# Editing a nanobody against an archaeal nucleoside 2-deoxyribosyltransferase

The target, nucleoside 2-deoxyribosyltransferase: MVKNIYLIHPIENLTQKEKDFLDDYVLELEAHGNRVHYPIRDVDQNQDGFKICLEHRKVIKEVKEVHIYWTKKSRGSLFDFGMAFSIGKKIVLINKNQVKRTKNKSYENLLLDLHDLSNKK

The starting nanobody: EVQLVESGGGLVQAGDSLRLSCTASGRTISSVVMAWFRQAPGKEREFVSVINPRYGRTDYADSVRGRFSISADSAKNTVYLQMNSLKPEDTAVYYCAVVRLARRFGFRGGRIDYHWGQGTQVTVSS

All structures and binding changes described here came from computation, and none was checked by experiment. Residues are numbered sequentially along each chain, not by an antibody scheme.

The site centred on a helical stretch of the target from D20 to H32. The nanobody's CDR2 made the polar contacts, with target D20, F21, D24, E28 and H32. Binder V33 in CDR1, F47 in the framework, and V99, L101 and I112 in CDR3 covered a more hydrophobic patch around target V26, L27 and A31. Each round tested one edit against the working design, the best one up to that point.

## The CDR2 edge and the CDR3 loop

Round 1 tried D59→N in CDR2, and predicted affinity decreased sharply. D59 had formed a hydrogen bond with target H32, whereas the variant could not be placed reliably on the target. Asparagine is about the same size but neutral, which suggests that the charge mattered.

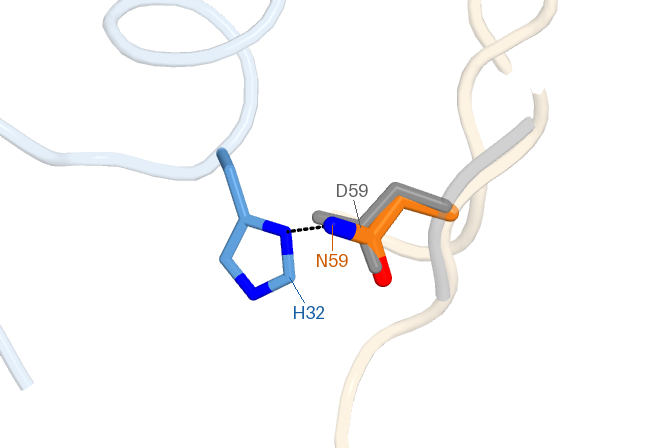
D59→N beside target H32, with the old side chain gray, the new one orange and target residues blue. Only one of the repeated predictions is pictured each time, with dashes for its possible hydrogen bonds; the discussion ignores those that don't recur across predictions.

In round 2, I112→R in CDR3 made the modelled interaction much weaker. Isoleucine had rested against target E30 and A31, and with arginine no dependable binding arrangement emerged. A nearby glutamate was apparently not enough to make a long, positive side chain welcome.

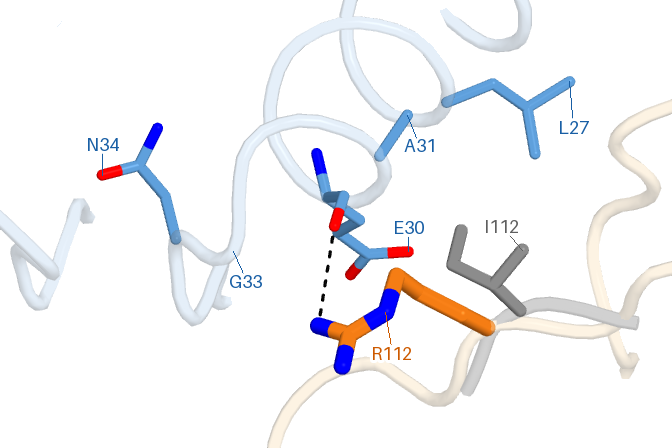
I112→R with target L27, E30, A31, G33 and N34.

Round 3, I112→H, was also expected to hurt badly. The model again failed to settle on a complex. Both replacements put polar groups where isoleucine had offered hydrocarbon to target E30 and A31, so this position probably favors nonpolar packing.

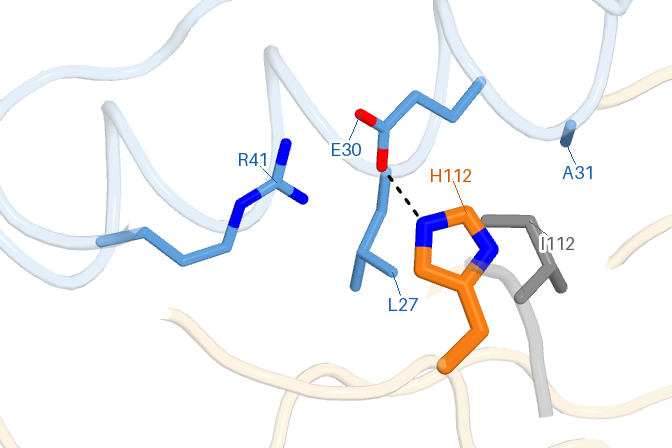
I112→H with target L27, E30, A31 and R41.

Round 4 made R103→A in CDR3, and predicted affinity fell steeply. Neither residue touched the target consistently, so the contacts did not explain the loss. The arginine may have supported the loop's shape or complemented the site's negative charge from a distance.

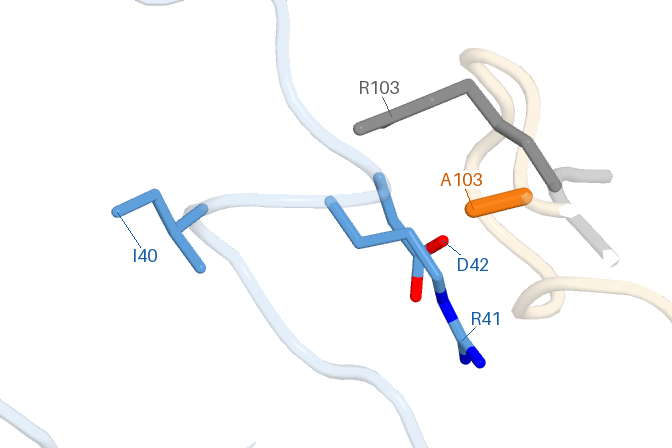
R103→A with target I40, R41 and D42.

With D59→E in round 5, the nanobody was expected to be a far weaker binder. Where aspartate had bonded to target H32, glutamate left the whole placement uncertain. It retains the charge but adds a carbon, so rounds 1 and 5 together imply that both charge and length counted.

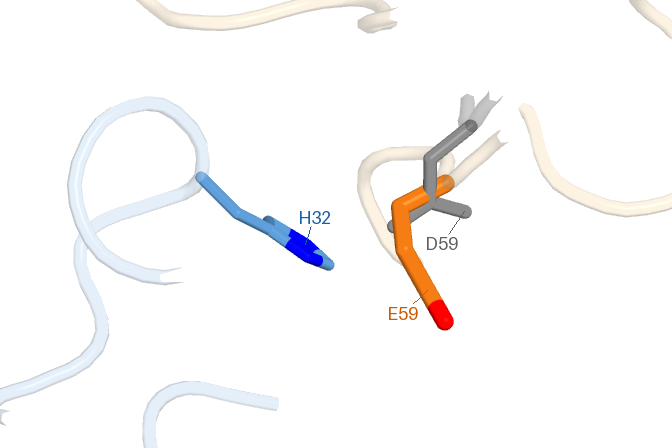
D59→E beside target H32.

Round 6 introduced G106→N in CDR3, and the modelled interaction got weaker. Glycine had only grazed target D42, and asparagine made no lasting contact, too small a difference to explain the result. The starting sequence remained the working design.

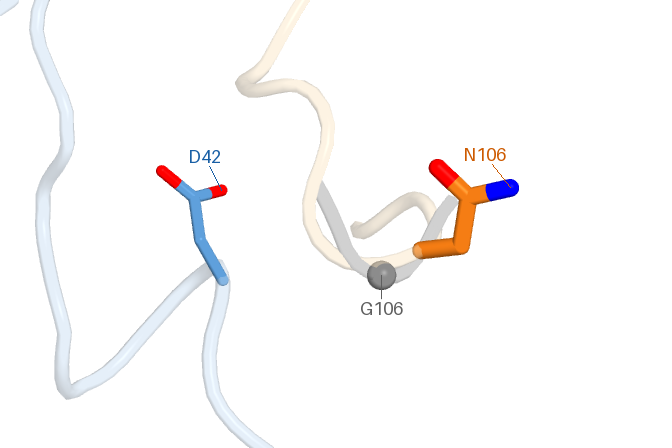
G106→N near target D42.

## Around target L27 and E28

In round 7, V99→N in CDR3 greatly decreased predicted affinity. Valine had lain against target L27, and the variant had no trustworthy modelled position. An amide facing leucine would give up water without gaining a hydrogen-bond partner, a likely source of the penalty.

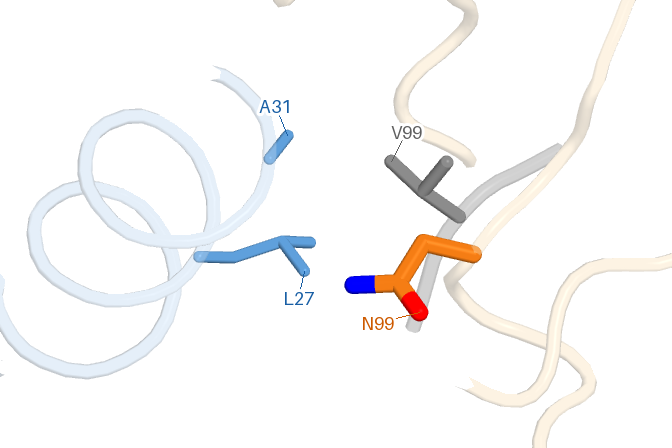
V99→N laid onto the earlier design's pose, with target L27 and A31.

Round 8 tried L101→F in CDR3, and predicted affinity increased. Phenylalanine kept leucine's contacts with target D23, V26 and L27 and extended to Y38 and R41. Elsewhere, binder V33 gained contact with target D24 and E28, and binder V50 with E28. The longer reach plausibly filled space that leucine had left open. F101 entered the working design.

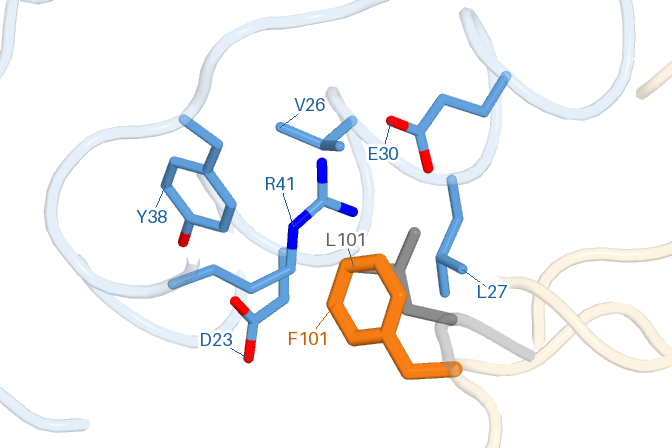
L101→F among target D23, V26, L27, E30, Y38 and R41.

Round 9, V50→R in CDR2, made the modelled interaction far weaker. Valine had sat against target E28. Although arginine can pair with glutamate, no credible complex was found, perhaps because there was too little room for so large a side chain. V50 stayed.

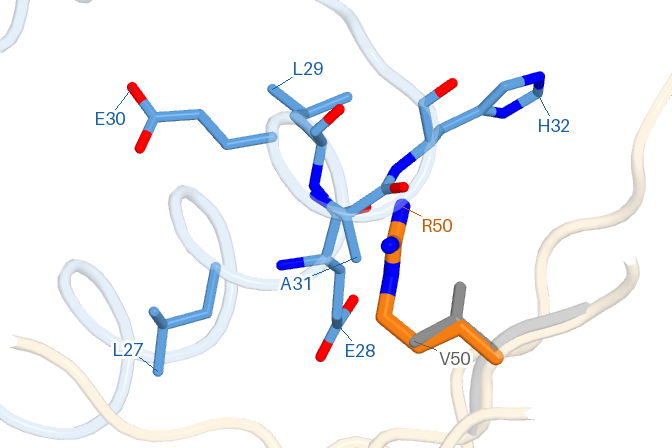
V50→R laid onto the earlier design's pose, with target residues L27 through H32.

## CDR3 near target R41

Round 10 made F107→Y in CDR3, leaving predicted affinity about the same. Phenylalanine had brushed target R41, while tyrosine lay against D42 and V43, and binder I112 picked up target L27. The added contacts brought no clear benefit, and the edit was not kept.

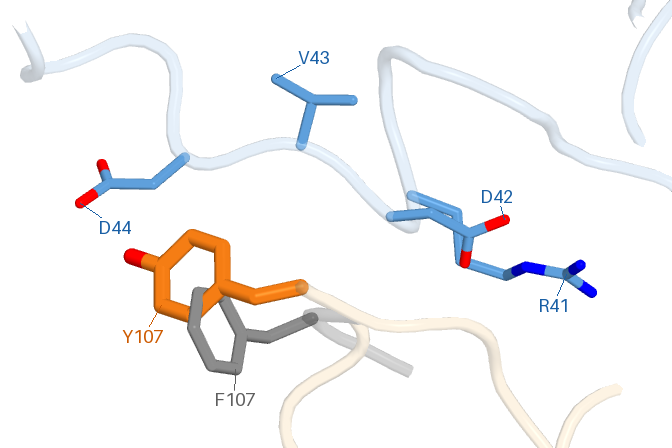
F107→Y with target R41, D42, V43 and D44, the old binder laid onto the new pose.

In round 11, G106→D was expected neither to help nor to hurt. Glycine's glancing contact, now with target R41, gave way to an aspartate with no regular partner. The new charge probably stayed in solvent, and the working design retained glycine.

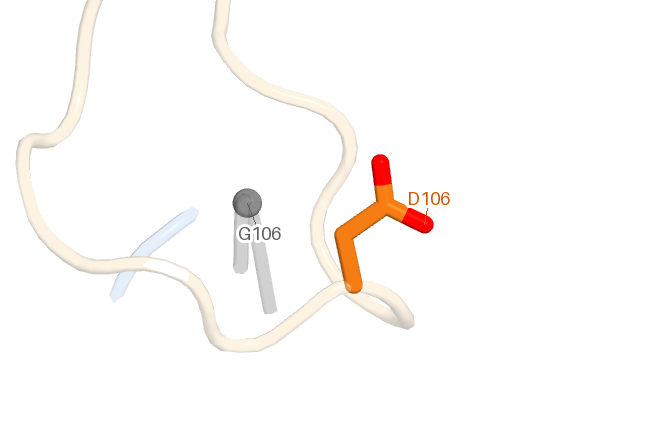
G106→D, the old binder laid onto the new pose, with no target residue close enough to draw.

Round 12 tried F101→M, and the modelled interaction held roughly steady. Methionine touched the same target residues, D23, V26, L27, Y38 and R41, while binder I112 gained L27. This suggests that the advantage over leucine came from hydrophobic reach and did not require an aromatic ring. F101 was retained.

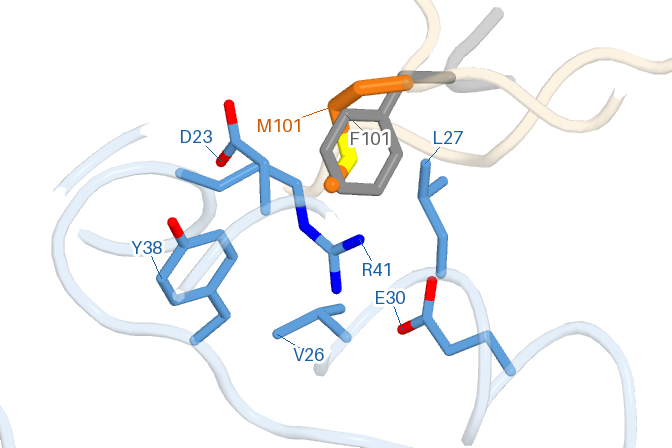
F101→M among target D23, V26, L27, E30, Y38 and R41.

With F107→M in round 13, predicted affinity was essentially unchanged. The faint contact with target R41 disappeared, and methionine found no stable substitute. Since phenylalanine, tyrosine and methionine fared alike, this position seemed to contribute little direct binding. The edit was set aside.

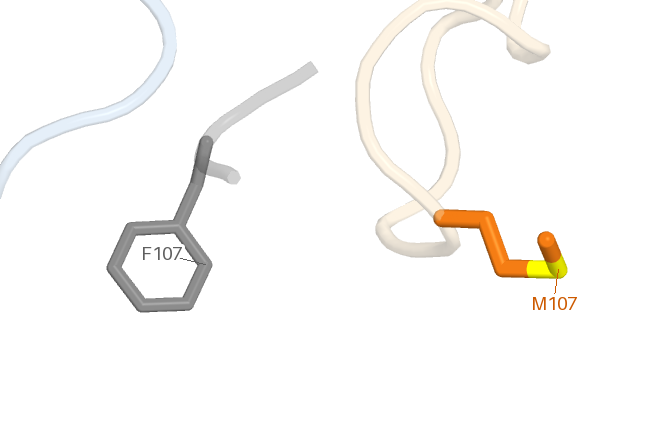
F107→M, the old binder laid onto the new pose, with no target residue in drawing range.

Round 14, G106→Q, was expected to give an about equally strong binder and was not carried forward. Glutamine lost glycine's light touch on target R41, although binder F107 settled against D42 and V43. With aspartate and glutamine both tolerated, round 6 could not be read as a strict need for glycine. Asparagine had, however, been tested before F101 was present.

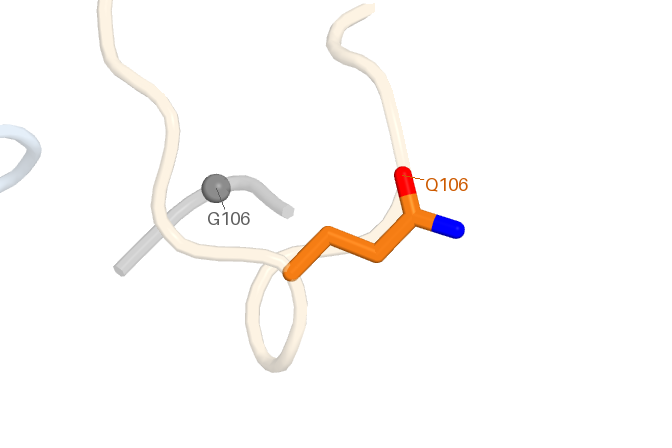
G106→Q, the old binder laid onto the new pose, with no target residue near enough to show.

## CDR2 against target D24 and E28

Round 15 made N52→S in CDR2, and the modelled interaction got stronger. Serine preserved the hydrogen bonds to target D24 and E28 and the packing against E28, but no longer pressed on D24. Binder V50 gained target A31 and binder R54 packed against target D20, while binder V33 lost E28. A smaller residue making the same bonds may have let CDR2 seat more comfortably. S52 joined the working design.

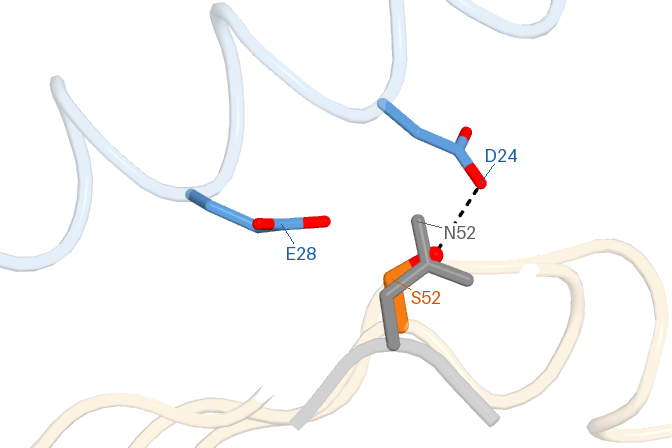
N52→S with target D24 and E28.

In round 16, V50→L caused a large decrease in predicted affinity and was discarded. Leucine still met target E28 but lost A31. Binder V33 regained E28, while binder R57 lost its packing against target Y25. Arginine had also fared badly here, so excess size is a plausible common cause, even for a side chain that remains hydrophobic.

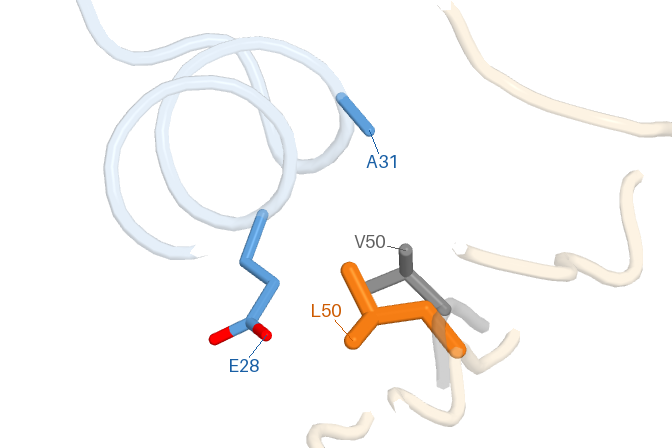
V50→L with target E28 and A31.

## The interface as a whole

The best design combined L101→F and N52→S and was expected to be a much stronger binder than the starting nanobody, with a confidently modelled interface.

Its sequence: EVQLVESGGGLVQAGDSLRLSCTASGRTISSVVMAWFRQAPGKEREFVSVISPRYGRTDYADSVRGRFSISADSAKNTVYLQMNSLKPEDTAVYYCAVVRFARRFGFRGGRIDYHWGQGTQVTVSS

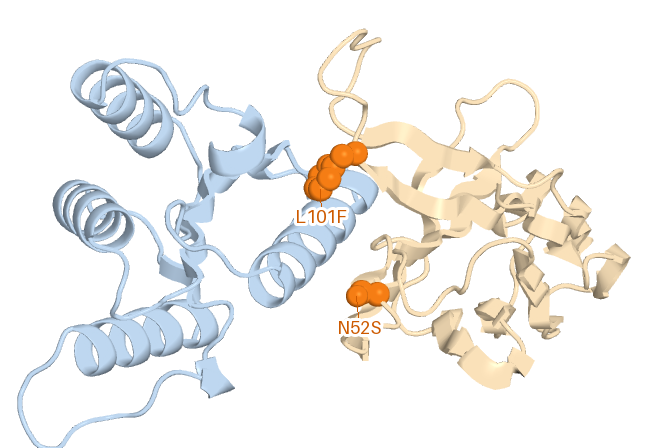
The final complex, with the target pale blue, the binder pale orange and the changed side chains, S52 and F101, as orange spheres.

The predictions favor a binder that covers the patch around target L27 and A31 with nonpolar side chains, here V33, F47, V50, V99, F101 and I112. Position 101 benefits from a hydrophobic residue long enough to reach target Y38 and R41, either phenylalanine or methionine, whereas position 50 favors compact valine.

On the polar side, they favor a small hydrogen-bonding serine at binder position 52, facing target D24 and E28, and aspartate at 59, facing H32. Binder R54 formed salt bridges with target D20 and D24, R57 formed one with E28, and Y55 bonded to the backbone of target F21. These three, like V33 and F47, were never varied.

The predictions argue against polar replacements at binder positions 99 and 112, extra bulk at 50, changing the charge or length of D59, and trimming R103 merely because it lacks a steady contact. Positions 106 and 107 tolerated most edits tried, apart from asparagine at 106, but offered no predicted gain.